# Side-chain replacements in a minibinder against a bS18 acetyltransferase

The site posed a problem of mixed chemistry: a binder had to cover exposed aliphatic and aromatic groups while accommodating the glutamates and arginines beside them. Burying nonpolar surface is generally favorable, but burying a charge without a partner is costly. The target was the [ribosomal protein bS18]-alanine N-acetyltransferase from Sphingomonadales, and the binder was an 89-residue minibinder that faced it with helices 2 and 3.

Target sequence: MTKEIEIVEADARDIEEVMTVMNLAFDPRNGEAWTAAQCAGALSLPGSVLFLARSGRRALGFALARSVADEAELLLIAVRPDSQRSGAGKTLVGKIVSSYASKAIKKIHLEVRTDNPALAFYGRLGFVQSGLRRNYYRRSDGQFTDAATLSLEIV

Starting binder sequence: MKDEVLALIRELLDEVRELERRPDDRRDARHFRSIIEYIEAAFLAGRVEDAQGHVEFLVGILRPKQGFYPRMYELANRLLRAVERLLAQ

Folding the sequences together gives this model.
């Protein structure tokens, strides 16, 4: 590998970099993108972690999760479209898992649309489907989609 | 205006209590309650900008789920607007 991915724990100073990736990675029609204010709000709450993946000075991706009690939820993960083969997504998830393992968190969950191609990505990382919620997400066009709940045990 | 904010927080907590009674919603409800309690604590301490940030986060979590939790999403947005009006004074 000729380029190394550095993962840093982000703080308020990094939100502009996070928003650069956010705006490149998310289709506004799906309603998935968060605002800078929403990201800053997440950082102000206990149990939240925000990690930023870089190669050199270039932001490749980020991941946001939050724990409550002994479980966590992966709230957002994004990688720039031109960097999706870089391993940044895998590295971000690995960092979140290791961060929460040191804090006695036992499981991490996520919800993902059942038609989202990221299901295969999460499966390769060891996530298993633990639930299905019909009509869980509302799209910006007013239609509904189902959500699969995926879970990973943190050992 | 402070009365409006406190009333909306109470409505949010009442809605969360109902969700906590449903096993399939309990994990989401736990996350919502945690955030709402931080909103309330910040607001009662006079830290209204902090409360605004916490409300922004709640709206962010709820937006993709608004079809499943429409009442929570409605209340969270009303709360955000009420807090924003209070800060604009």
């Amino acid at each position: 590998m000729t380029k190394e991915i550095e993962i840093v724990e982000a703080d308020a100073r990094d939100i502009e970099e996070v928003m650069t990736v956010m705006n490149l990675a998310f289709d506004p029609r799906n309603g998935e993108a968060w605002t800078a204010a929403q990201c800053a709000g997440a950082l102000s709450l206990p149990g939240s972690v925000l990690f930023l993946a870089r190669s050199g000075r270039r932001a490749l991706g980020f991941a946001l999760a939050r724990s409550v009690a002994d479980e966590a939820e992966l709230l957002l993960i994004a990688v720039r479209p031109d960097s999706q083969r870089s391993g940044a997504g895998k590295t971000l998830v690995g960092k979140i898992v290791s961060s929460y393992a040191s804090k006695a968190i036992k499981k991490i969950h996520l919800e993902v649309r059942t038609d989202n191609p990221a299901l295969a990505f999460y499966g390769r990382l060891g996530f298993v489907q633990s639930g299905l919620r019909r009509n869980y997400y509302r799209r910006s066009d007013g239609q509904f989609t189902d959500a699969a709940t995926l879970s990973l045990e943190i050992v | 205006m402070k009365d409006e904010v406190l009333a909306l927080i109470r409505e949010l907590l009442d809605e969360v209590r109902e969700l906590e009674r449903r096993p399939d919603d309990r994990r989401d409800a736990r996350h919502f309650r945690s955030i709402i309690e931080y909103i309330e604590a910040a607001f009662l301490a006079g830290r209204v900008e902090d409360a605004q940030g916490h409300v922004e986060f709640l709206v962010g979590i709820l937006r993709p789920k608004q079809g499943f939790y429409p009442r929570m999403y409605e209340l969270a947005n009303r709360l955000l607007r009420a807090v924003e009006r209070l800060l604009a004074q």

All structures and effects on binding were computed, and none was measured. Each design was made from, and compared with, the template, meaning the best design up to that point.

## Design 1: I61Y

Binder I61, in helix 3, lay against target W34 and L75. I61Y left the binder a stronger one in the prediction and entered the template. The tyrosine gave up W34 but kept L75, and it both contacted and hydrogen-bonded to target E73. A ring tipped with a hydroxyl probably suited this boundary between nonpolar and charged surface.

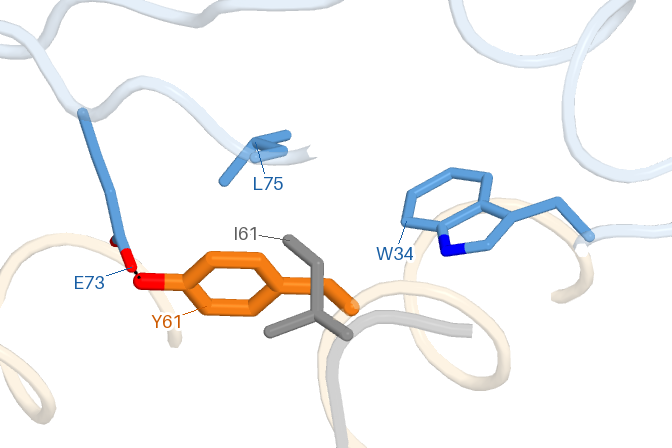
I61Y is shown with target W34, E73 and L75, with the old side chain in gray, the new one in orange and target residues in blue. Each close-up shows one of several predicted models, with close polar atoms joined by dashes; the text goes by what most predictions agree on, which may be fewer bonds.

## Design 2: G53A

Binder G53, in helix 3, only grazed target G41. For predicted binding, G53A was neutral, and the template stood. Alanine brushed target G41 and S44, so the methyl group apparently fitted but buried little.

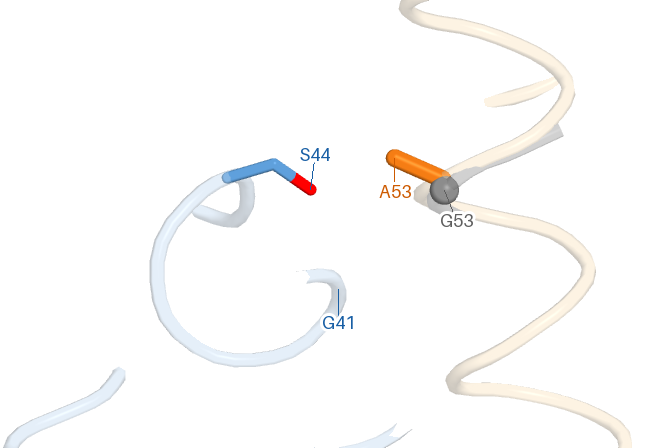
G53A is shown with target G41 and S44.

## Design 3: Y38V/F57S

Binder Y38, in helix 2, rested on target L45 and P46, while F57, in helix 3, sat among target W34, G41, A42, L45, R66 and L75. Carrying Y38V/F57S, the binder was impaired in modelled binding, and the pair was dropped. Valine kept both of the tyrosine's partners, but serine retained only G41 and A42. Emptying this largely nonpolar pocket was the likelier cause, although neither replacement was tested alone.

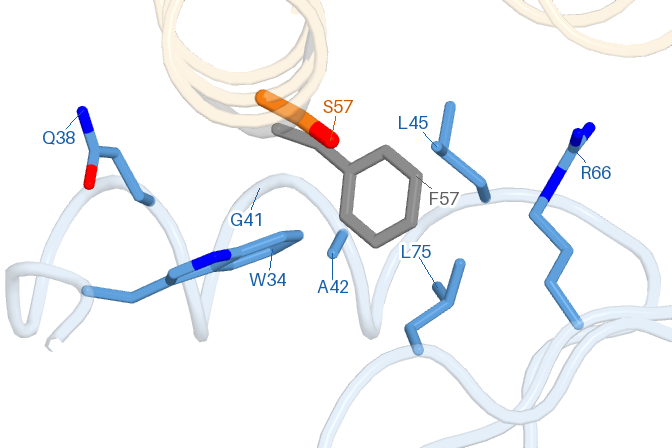
F57S is shown with target W34, G41, A42, L45, R66 and L75.

## Design 4: E56Q/G60H

In helix 3, binder E56 leaned on target A37 and Q38, and G60 lightly touched target W34 and Q38. Following E56Q/G60H, computed binding was reduced, so neither was kept. Glutamine made only faint contact. Histidine hydrogen-bonded to W34 and Q38, but binder F57 lost target R66 and L75. The added bulk may have disturbed the neighboring pocket.

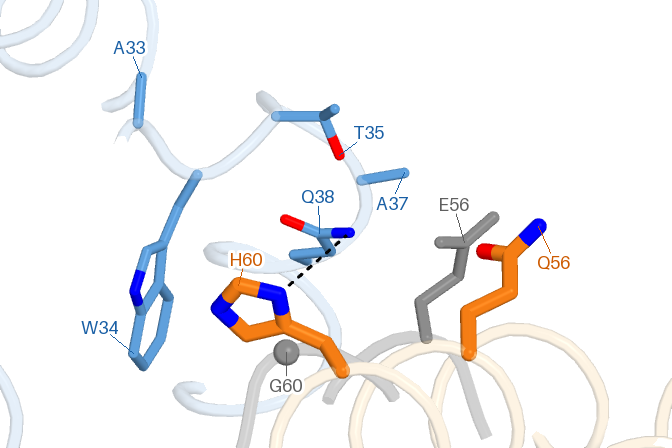
G60H and E56Q are shown with target W34, A37 and Q38.

## Design 5: R27A/F68Y

Binder R27, in helix 2, formed a salt bridge with target E71 and lay against H109, close to the like charge of K107. Binder F68, in helix 3, covered target R133 and Y136. On this prediction, R27A/F68Y would make binding weaker, and it was set aside. Tyrosine kept the same partners, whereas alanine held no lasting contact, and the bridge from binder K65 to target E73 also disappeared. Lost charge pairing was a plausible cause, though the two replacements were not separated.

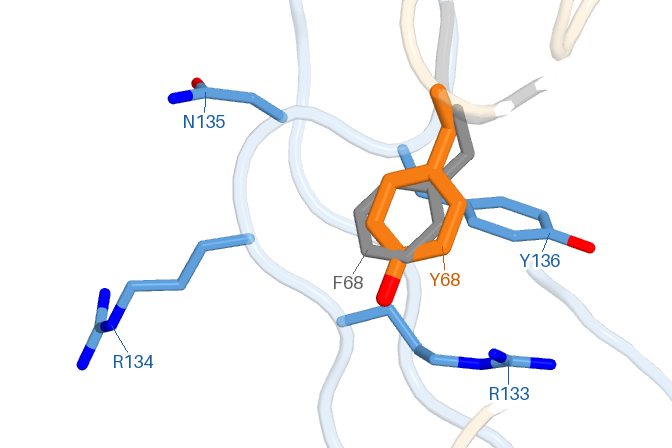
F68Y is shown with target R133 and Y136.

## Design 6: R63K/F68I

In the template, binder R63 of helix 3 skimmed target G31, A33, W34 and Q38, and F68 still covered R133 and Y136. R63K/F68I left the binder about equally good by prediction and was not adopted. Lysine skimmed only G31 and A33, and isoleucine kept only Y136. Neither the guanidinium nor the ring seemed essential.

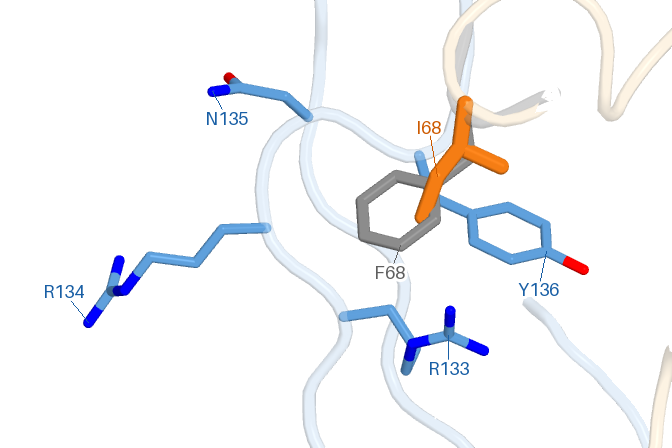
F68I is shown with target R133 and Y136.

## Design 7: I35V

Binder I35, in helix 2, made marginal contact with target L45 and R66. For modelled binding, I35V was neutral, and isoleucine stayed. Valine settled against L45, suggesting that a smaller branched hydrocarbon could serve equally well.

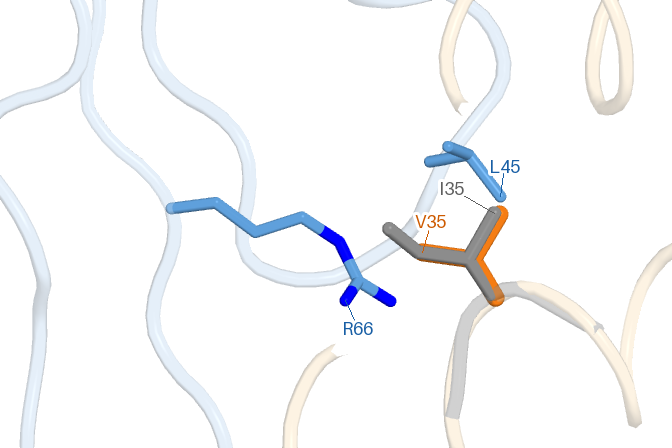
I35V is shown with target L45 and R66.

## Design 8: E56F

Binder E56 lay across target A37 and Q38 without a salt bridge. Carrying E56F, the binder was essentially unchanged in predicted binding, and the template stood. Phenylalanine met the same residues, so the position appeared to need neither a charge nor a ring.

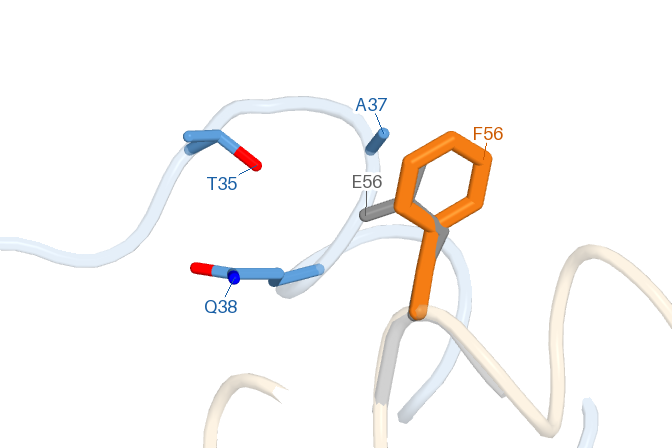
E56F is shown with target A37 and Q38.

## Design 9: G60L

Binder G60 sat just within reach of target W34 and Q38. Following G60L, computed binding was reduced, and glycine was retained. Leucine pressed against both residues, but binder E56 lost target A37 and Q38. This single replacement suggested that there was too little room for a large side chain.

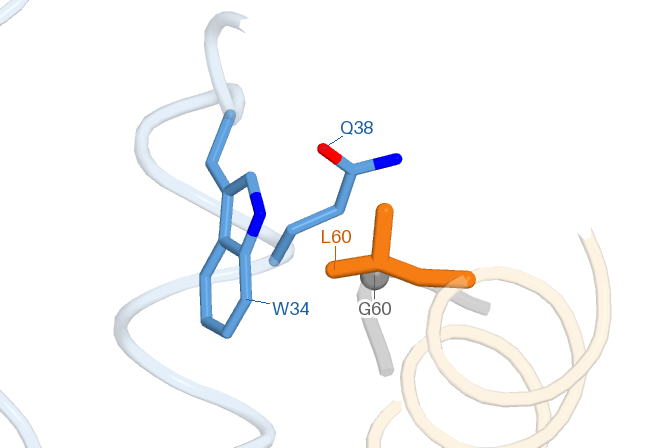
G60L is shown with target W34 and Q38.

## Design 10: D24W/G60Y

Binder D24, in helix 2, grazed target R133, and G60 again faced W34 and Q38. On this prediction, D24W/G60Y would make binding far weaker, and it was discarded. The tryptophan's backbone hydrogen-bonded to R133. Tyrosine lay against target W34 and Q38 and hydrogen-bonded to W34 and the E32 backbone, while binder E56 again lost its partners. Crowding at position 60 fitted all three residues tried there, though D24W may have added to the loss.

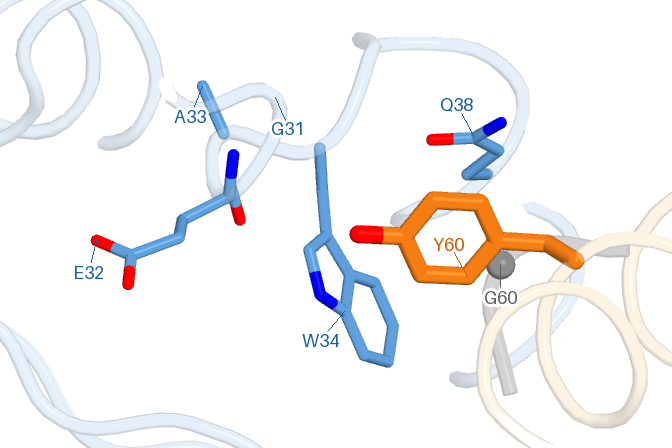
G60Y is shown with target E32, W34 and Q38.

## Design 11: R30Q

Binder R30, in helix 2, rested on target V68. R30Q left the binder a weaker one in the model and was not kept. Glutamine scarcely reached V68, and the salt bridge from binder K65 to target E73 was lost. Arginine's length, and perhaps its charge near an acidic patch, may have steadied this region.

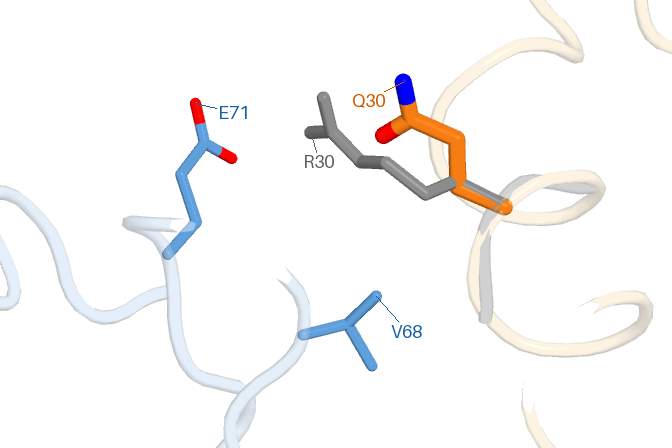
R30Q is shown with target V68 and E71.

## Design 12: I35Q

Binder I35 bordered target L45 and R66, touching them lightly. For predicted binding, I35Q was detrimental, so the template was unchanged. Glutamine made the same faint contacts, which did little to explain the loss. Since valine had been tolerated, the position may have preferred a nonpolar side chain.

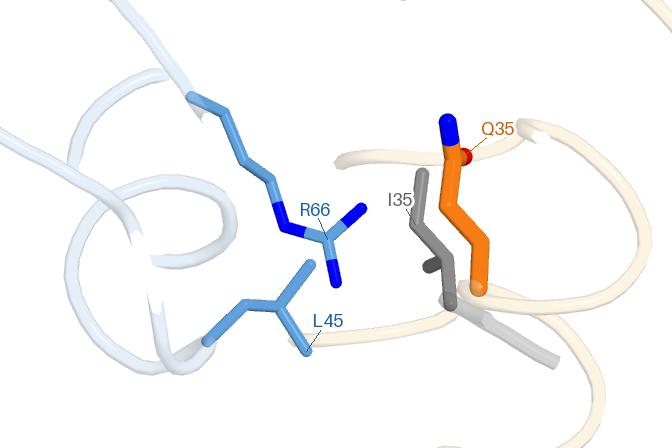
I35Q is shown with target L45 and R66.

## Design 13: H54L/R63Y

Binder H54, in helix 3, hydrogen-bonded to target S44 and lay against S44 and L45, while R63 skimmed target G31, A33, W34 and Q38. Carrying H54L/R63Y, the binder was impaired in computed binding, and both were dropped. Leucine kept only L45, and tyrosine brushed target R138 and S140 instead. Binder R27 also switched its salt bridge from target E71 to E111. Losing the bond to S44 may have mattered, but neither replacement was isolated.

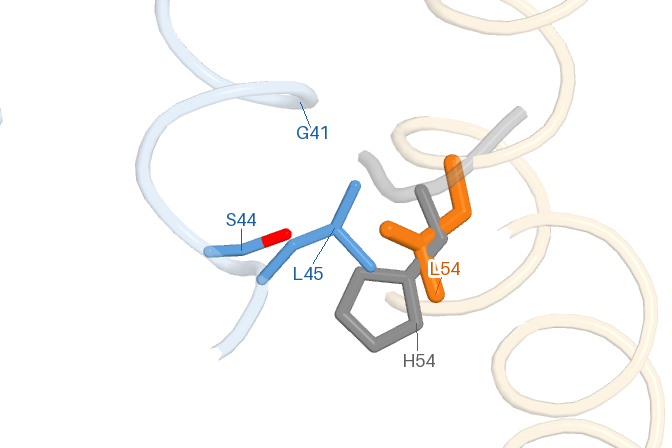
H54L is shown with target S44 and L45.

## Design 14: P64M/G67N

In helix 3, binder P64 made slight contact with target Y136 and Y137, and G67 with Y136. Following P64M/G67N, predicted binding was enhanced, and both joined the template. Methionine reached target W34 and L75, while asparagine hydrogen-bonded to the backbone of target N135 and lay against F144. Binder F68 also gained target R134. Nonpolar burial, the new hydrogen bond and removal of a helix-straining proline could each have helped, and their shares were unresolved.

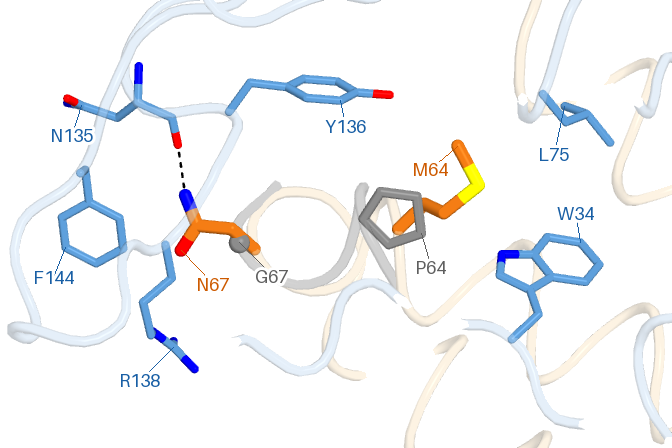
P64M and G67N are shown with target W34, L75, N135 and F144.

## Design 15: E11Q/Y38Q

Binder E11, in helix 1, had no persistent target contact, and Y38 rested on target L45 and P46. On this prediction, E11Q/Y38Q would make binding little different, and it was not adopted. Position 11 stayed out of contact, and the glutamine at 38 kept L45 and P46, suggesting that this spot did not require a ring.

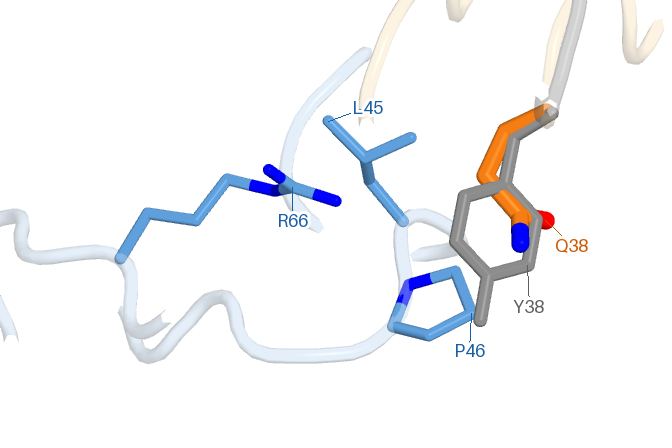
Y38Q is shown with target L45 and P46.

## The final design

The best design overall was design 14, carrying I61Y/P64M/G67N. It was predicted to bind far better than the starting binder, and its interface was modelled with confidence.

Final binder sequence: MKDEVLALIRELLDEVRELERRPDDRRDARHFRSIIEYIEAAFLAGRVEDAQGHVEFLVGYLRMKQNFYPRMYELANRLLRAVERLLAQ

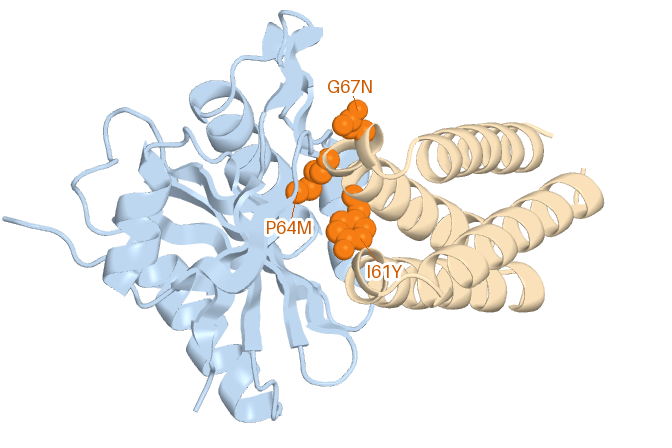
The whole final complex is shown with the target in pale blue, the binder in pale orange and the side chains that differ from the start as orange spheres.

## What this target wants from a binder

The predictions favored a nonpolar center on binder helix 3, with F57 in the pocket lined by target W34, L45 and L75, and Y61 bridging L75 and the carboxylate of E73. Flexible, nonpolar M64 over target W34 and L75 and polar N67 at the N135 backbone were favored as a pair.

Around that center, the predictions supported keeping the long, basic binder R30 on target V68 and a small branched hydrocarbon at 35 near L45. Less directly, they supported binder H54 beside target S44, and R27 and K65 paired with target E71 and E73. Binder positions 38, 53, 56, 63 and 68 tolerated some variation without predicted gain.

The models argued against bulk at binder position 60, even when it brought hydrogen bonds, and against glutamine at 30 or 35. On the evidence of paired replacements, they also disfavored cutting back F57 or R27.